# Fitting an antibody Fv to an acidic patch on a bacterial ferredoxin

This site on a bacterial ferredoxin posed a mixed chemical problem. Its helices and loops placed acidic side chains right beside methionines, prolines and other nonpolar residues, so a binder had to cover greasy surface without stranding carboxylates or backbone carbonyls away from water. All structures and binding changes described here were computed, not measured.

Target: MTEQKWQITVDREQCLGSGMCVGMAPEHFTLVDGRSSPIADTVAPDEFVVDAAESCPIEAIRVLAADTGEVIAPGP

Starting Fv: VH: QVQLVQSGAEVKKPGASVKVSCKAFGYDFTKYYYHWVRQAPGQGLEWVGWIRPQGGITNYAQKFQGRVTMTRDTSISTAYMELSRLRSDDTAVYYCARLKFFKDGFDIWGQGTMVTVSS VL: DIQMTQSPSSVSASVGDRVTIACRASESIFNHLNWYQQRPGKAPQLLIYAASNLKSGVPSRFSGSGSGTDFTLTINSLQPEDFATYYCQQGATLRFTFGGGTKLEIK

A model of the two together, with the target as the first chain:
């Protein structure tokens, strides 16, 4: 019963602390010291993680397939 | 076909409440954010807020905090906006619109619902 | 919240003219700026998203440019169906805002 998993990373040095990803997907992101952080860095596939990554103005959020390292979001 | 269909026009007295519905057709309602935008007669567009159907997560414009409530019923693919303690300057057409990514624009709009508040 | 200032508030032009509409944000919105066209009695319709990308089906005479705080919508060679009101809108924060609109009228 191997499940597909995604890895979430946030570039905290580029993070603006706007709260957009926390507001859009609060089950996946929280603020730590005023900067966005994933609540869990490995999650089951969830569209709202992609929505947050695609919506970030500075593309500080990356979502990777855990098994292959393929970039799921943001897209090119 | 992909569309948003809103409930019909409403006439209300000051102090009352109004609840406008916005039903999605032709796609998975739960995959989008739903925004409400209003337009007073002869005036510009004013953003009211949004709801994410999954989890019912909302965000409202500051001027509407405490007066607006956005809800949804996923079983009928419908978003709702309720505005309370109505006053004459709430007279407007109220639009719903869908959004996938916040960097994108509103690609589908409802036809609008006229709400008239008069004594 | 981010204020969006749109100018001019109205413009009078003839078929075939080139028109430029400006939109300024009170703080950087990166490229998260959208443009809408609204004809009388109709819902707004998306023209341009992410500052410069034309929505599918929008004529190439429409173009958008800018980033940060200053943005421009340009309409080359105006057609009769282009006489409408145009709005910019920022999507860089959780709370969206619209510009005040620009009414494009036939001269």

HC and LC mark the binder's heavy and light chains, each numbered sequentially. Every design was made from the best one so far, called the template.

## HC K31R

With HC K31R, the binder was expected to bind about as tightly as before. In CDR-H1, lysine and arginine both lay against target E47 and formed a salt bridge with it, so either cation apparently served. The swap was not kept.

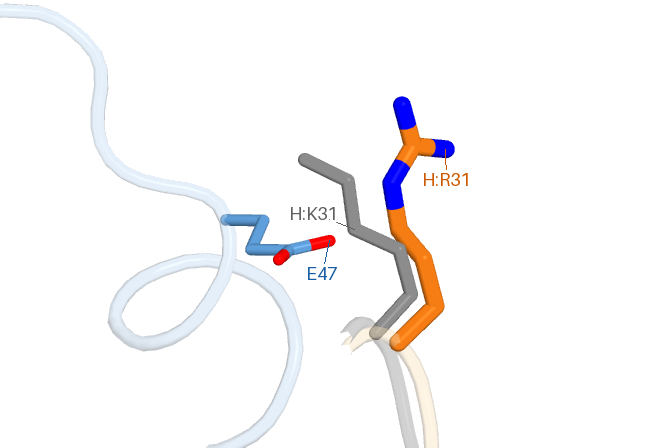
HC K31R beside target E47, with the old side chain gray, the new one orange and target residues blue. Each close-up shows one of several predicted models, with close polar atoms joined by dashes; the text follows the consensus of the predictions, so the two can differ.

## HC K100R/F101Y

HC K100R/F101Y left predicted binding essentially unchanged. In CDR-H3, HC K100 had paired with target E47 and D51, whereas arginine paired only with D51. Tyrosine at HC 101 kept the phenylalanine's packing against target D51 and E54 but lost V50. These losses carried no clear net cost, and the template stayed.

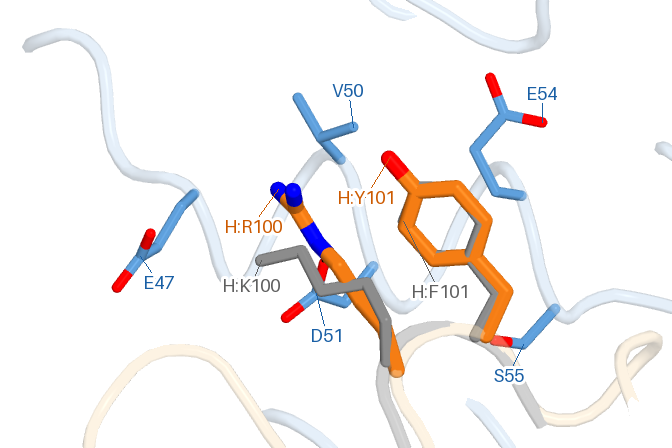
HC K100R/F101Y with target E47, V50, D51, E54 and S55.

## HC Y33L/F101M and LC A92L/L94N

The HC Y33L/F101M plus LC A92L/L94N variant was predicted to be far less able to bind, and was dropped. It could not be placed reliably on the target, so only the old contacts offered clues. HC Y33 had hydrogen-bonded to the target M24 backbone and packed against M24, F48 and D51, while LC L94 had covered target M20 and G23. Losing the tyrosine or making that leucine polar could each have hurt.

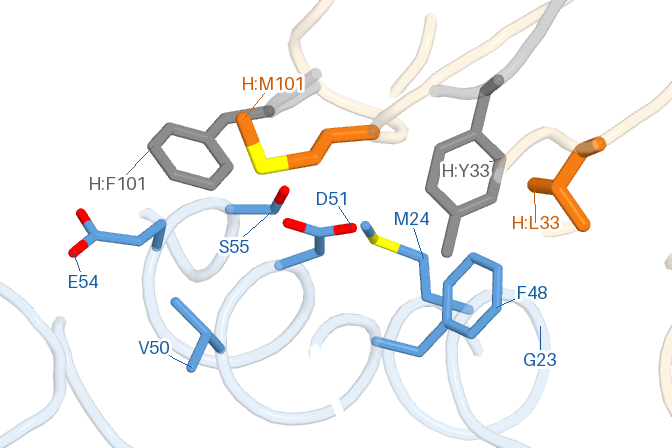
HC Y33L/F101M with target residues including M24, F48, D51 and E54.

## HC Y33A/R52N/K103R and LC F30K

For HC Y33A/R52N/K103R with LC F30K, computed binding was far lower. No dependable complex emerged, and the template stood. HC R52 in CDR-H2 had formed a salt bridge with target E27, rested on F48 and joined HC Y33 in bonding to the M24 backbone. HC K103 had paired with target E54, and LC F30 had covered target P57 and I58. Too much changed to blame any single swap.

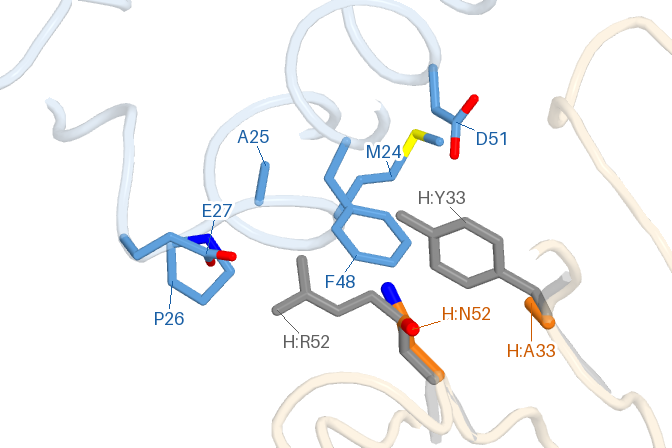
HC Y33A/R52N, laid onto the template's pose, near target M24, E27, F48 and D51.

## HC W50Q/R52W and LC H32Q/L94Q

Against the target, HC W50Q/R52W with LC H32Q/L94Q was predicted to perform far worse than the template. Its binding geometry was uncertain, and it was discarded. HC W50 had only grazed target G23 and M24, and LC H32 had leaned on target P57. Tryptophan at HC 52 could not supply a charge for target E27, and glutamine at LC 94 made a nonpolar contact polar, both plausible costs.

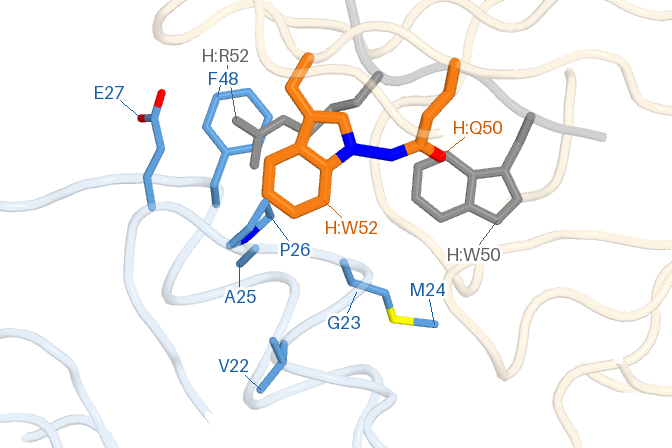
HC W50Q/R52W with target residues including G23, M24, E27 and F48.

## HC K100R/F102W

With HC K100R/F102W, the binder was expected to bind about as tightly as the template. Arginine again missed target E47. Tryptophan at HC 102 kept the packing on target M20 and M24 and the backbone hydrogen bond to S55, and also packed against S55, while HC K103 stopped packing on target E54. Gains and losses may have cancelled, and neither swap was kept.

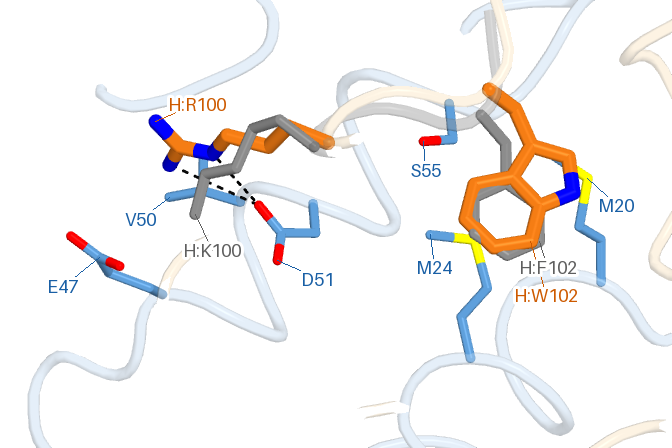
HC K100R/F102W with target M20, M24, E47, V50, D51 and S55.

## HC F101N and LC H32R

HC F101N with LC H32R strengthened predicted binding. In CDR-L1, histidine had simply packed against target P57. Arginine kept that contact and hydrogen-bonded to the backbone of target E54, S55 and C56, where a helix ran into a loop. Carbonyls at a helix end suit a positively charged donor, which probably helped, although the swap was not tested alone. Asparagine at HC 101 retained packing on target D51 but gave up V50 and E54. This design became the template.

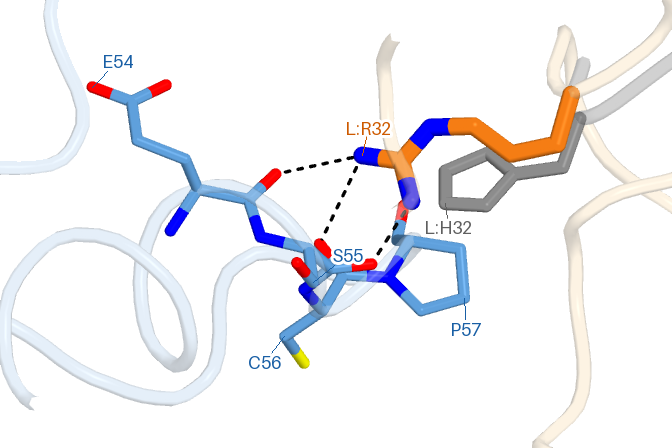
LC H32R with target E54, S55, C56 and P57.

## HC T30Q/R52K/I57M and LC F30N

The HC T30Q/R52K/I57M plus LC F30N variant was modelled as far less able to bind. It had no trustworthy placement and was set aside. HC T30 had only brushed target F48, but HC I57 had packed on target P26, and LC F30 on target P57 and I58. Lysine preserved the charge at HC 52 without arginine's broad hydrogen-bonding group. That difference, or the lost LC aromatic ring, may have mattered.

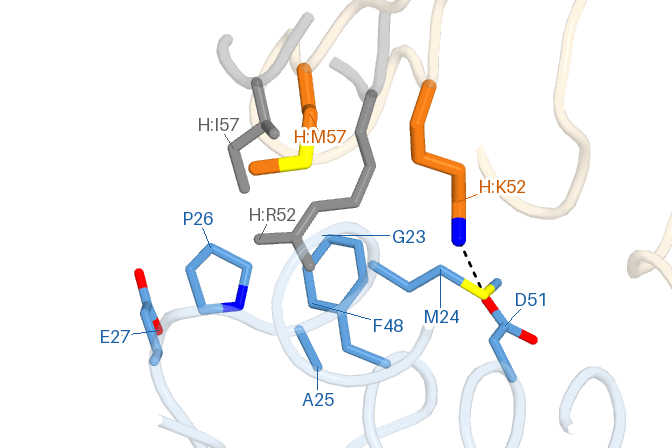
HC R52K/I57M with target residues including M24, P26, E27 and F48.

## HC R52V and LC T93Y

For HC R52V with LC T93Y, predicted binding was far lower, and the template stayed. The complex was too uncertain to read new contacts from. LC T93 had scarcely reached target M20, so the simpler explanation was that valine could not replace arginine's polar bonds to target M24 and E27. A clash from the tyrosine also remained possible.

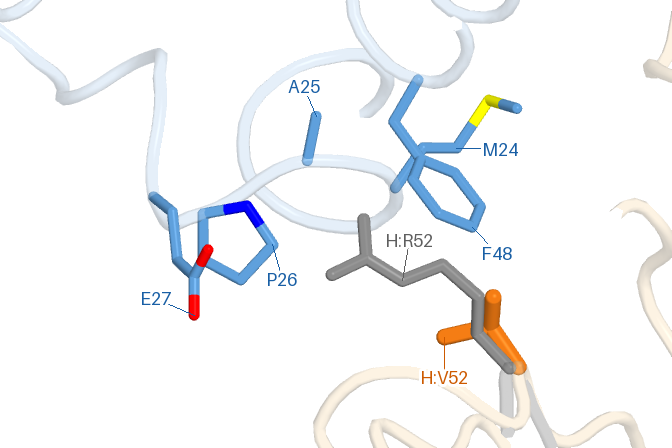
HC R52V with target M24, A25, P26, E27 and F48.

## HC R52V and LC L94H

The HC R52V plus LC L94H form was predicted to perform far worse than the template. It too lacked a reliable pose and was dropped. Histidine replaced the CDR-L3 leucine that had covered target M20 and G23 with a more polar ring. A similar fall with a different partner swap pointed toward HC R52V as the shared cause, without proving it.

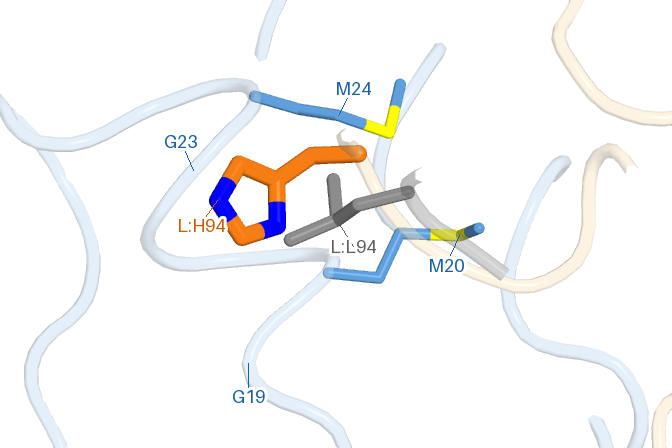
LC L94H with target G19, M20, G23 and M24.

## HC T30N/F102Y and LC F30Y/R32T

With HC T30N/F102Y and LC F30Y/R32T, the binder was expected to bind less tightly. Both tyrosines preserved the phenylalanines' contacts, and HC 30 still only skimmed target F48. Threonine at LC 32 kept target P57 but lost the backbone bonds to E54, S55 and C56, and HC K103 lost its salt bridge to target E54. Those polar losses seemed to outweigh new packing by HC W50, K100 and N101. None of the swaps was kept.

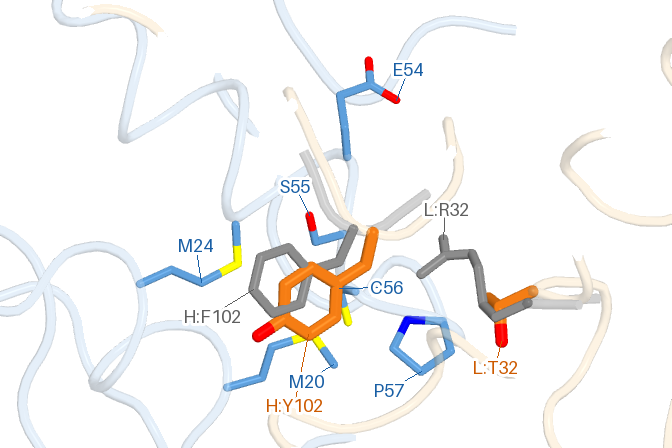
HC F102Y and LC R32T with target M20, M24, E54, S55, C56 and P57.

## HC K100R

HC K100R alone weakened predicted binding, so lysine stayed. Arginine once more held target D51 and missed E47. This time HC Y33 also lost its bond to the target M24 backbone and its packing on F48, while HC N101 traded packing on target D51 for a hydrogen bond to S55. These knock-on changes might explain a cost not seen earlier, when the swap had partners and a different template.

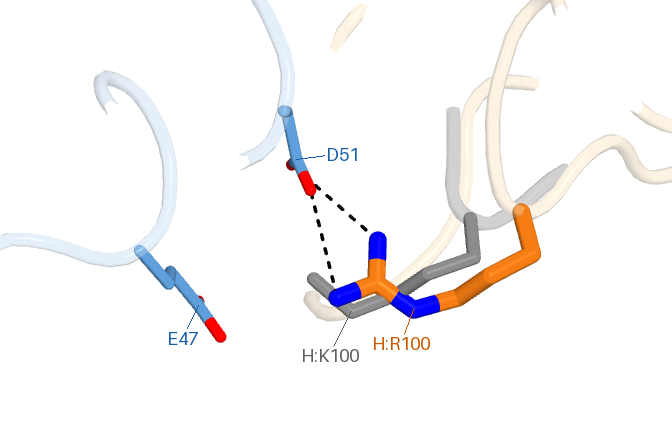
HC K100R with target E47 and D51.

## HC F102W

The HC F102W variant was predicted to be better able to bind, and became the template. Both rings packed against target M20, M24 and S55, with the same backbone hydrogen bond to S55. The larger indole may have covered the methionines more fully, and neighbouring HC N101 gained a hydrogen bond to target D51. In the earlier pairing, HC K100R or the different template may have masked the benefit.

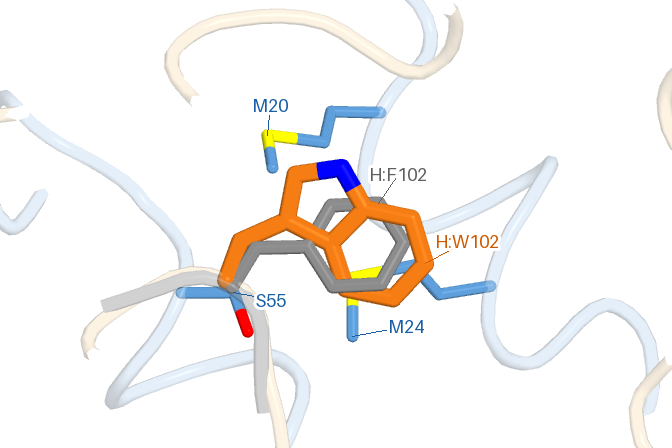
HC F102W with target M20, M24 and S55.

## LC A92L

For LC A92L, computed binding was lower, and the template was unchanged. Alanine in CDR-L3 had made only glancing contact with target M20 and P57, whereas leucine packed against P57. That looked like a gain, so the contacts did not explain the result.

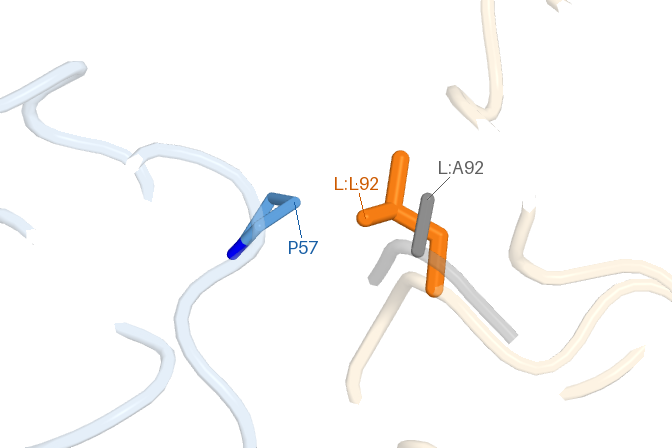
LC A92L beside target P57.

## HC R52N/K103N

Against the target, HC R52N/K103N was predicted to perform far worse than the template. No convincing complex formed in the model, and the design was dropped. The swaps removed the cations paired with target E27 and E54, and short, neutral asparagines were probably poor substitutes on so acidic a surface.

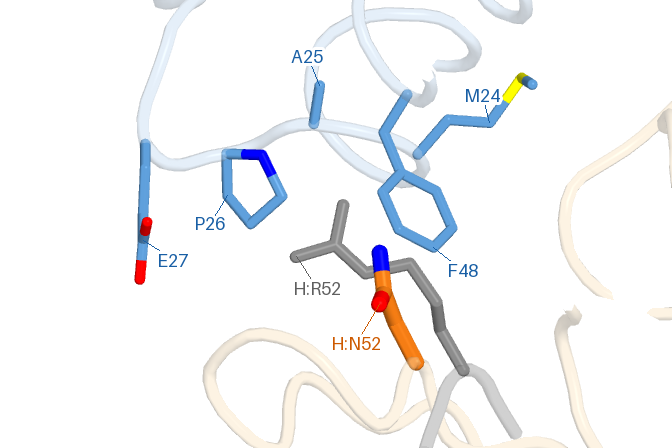
HC R52N with target M24, A25, P26, E27 and F48.

## HC T58I/L99I and LC G91S/A92L

With HC T58I/L99I and LC G91S/A92L, the binder was expected to bind more tightly, and all four swaps entered the template. Neither HC position contacted the target consistently, before or after. LC 91 lost a faint touch on target M20, LC L92 packed against target P57, and LC R32 lost packing on target S55. The contacts gave no clear reason for the gain. Since LC A92L alone had hurt, its companions may have reshaped the loops or helped accommodate the leucine.

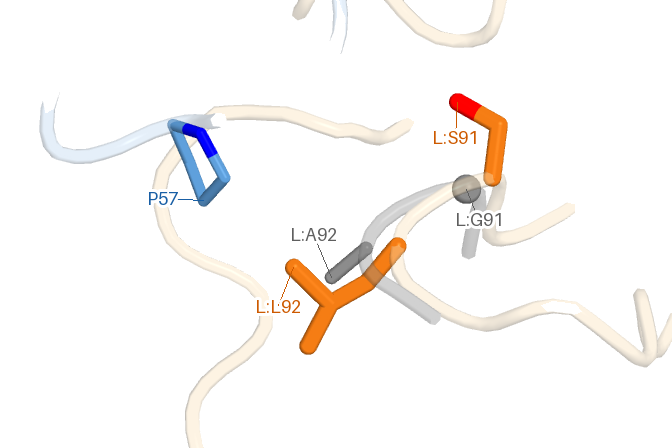
LC G91S/A92L beside target P57.

## HC K100N

HC K100N greatly weakened predicted binding and was not kept. Lysine had bridged target E47 and D51, whereas asparagine made no lasting contact. Its neighbours shifted too: HC N101 left target D51 to bond with E54, and the backbone bond from HC W102 moved from target S55 to D51. The lysine apparently both matched the acidic helix and kept CDR-H3 aligned on it.

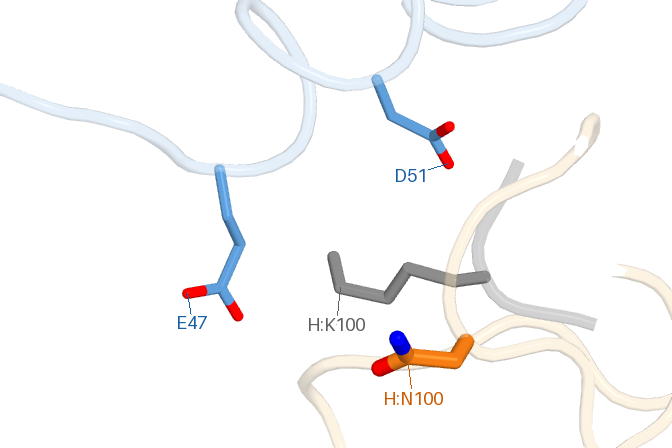
HC K100N with target E47 and D51.

## What this target wants from a binder

The best design carried HC T58I/L99I/F101N/F102W and LC H32R/G91S/A92L. It was predicted to bind far better than the start, with a confidently modelled interface.

Final Fv: VH: QVQLVQSGAEVKKPGASVKVSCKAFGYDFTKYYYHWVRQAPGQGLEWVGWIRPQGGIINYAQKFQGRVTMTRDTSISTAYMELSRLRSDDTAVYYCARIKNWKDGFDIWGQGTMVTVSS VL: DIQMTQSPSSVSASVGDRVTIACRASESIFNRLNWYQQRPGKAPQLLIYAASNLKSGVPSRFSGSGSGTDFTLTINSLQPEDFATYYCQQSLTLRFTFGGGTKLEIK

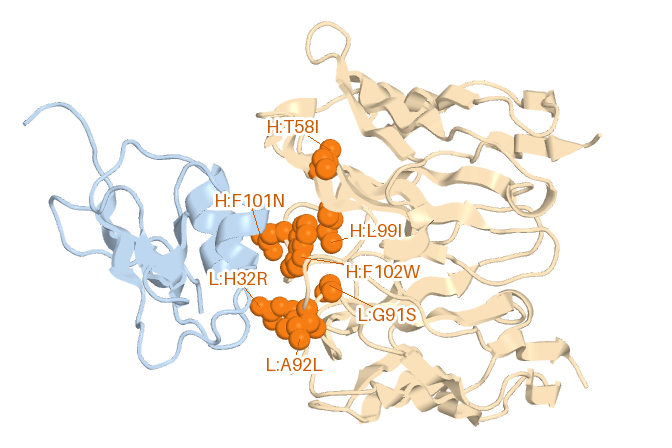
The final complex, with the target pale blue, the binder pale orange and side chains that differ from the start as orange spheres.

The predictions favored specific cations in specific places. HC 100 did best as lysine, spanning target E47 and D51. Arginine was favored at LC 32, against the backbone of target E54 to C56, and at HC 52, against target E27 and the M24 backbone. Every design that replaced HC R52 fared far worse, though each carried other swaps. HC K103 paired with target E54, while HC 31 accepted lysine or arginine.

On the nonpolar surface, the predictions favored tryptophan at HC 102 over target M20 and M24. The best design also kept tyrosine at HC 33 on target M24 and F48, an aromatic ring at LC 30 on target P57 and I58, and leucine at LC 94 on target M20 and G23, although none of these three was varied alone. HC 101 did not need a ring, at least alongside LC R32.

The models argued against neutralizing or shortening the main cations, stripping HC Y33, or putting polar side chains at LC 94. They also cautioned against assuming that extra packing helps, since leucine at LC 92 was unfavorable alone and was kept only with other swaps.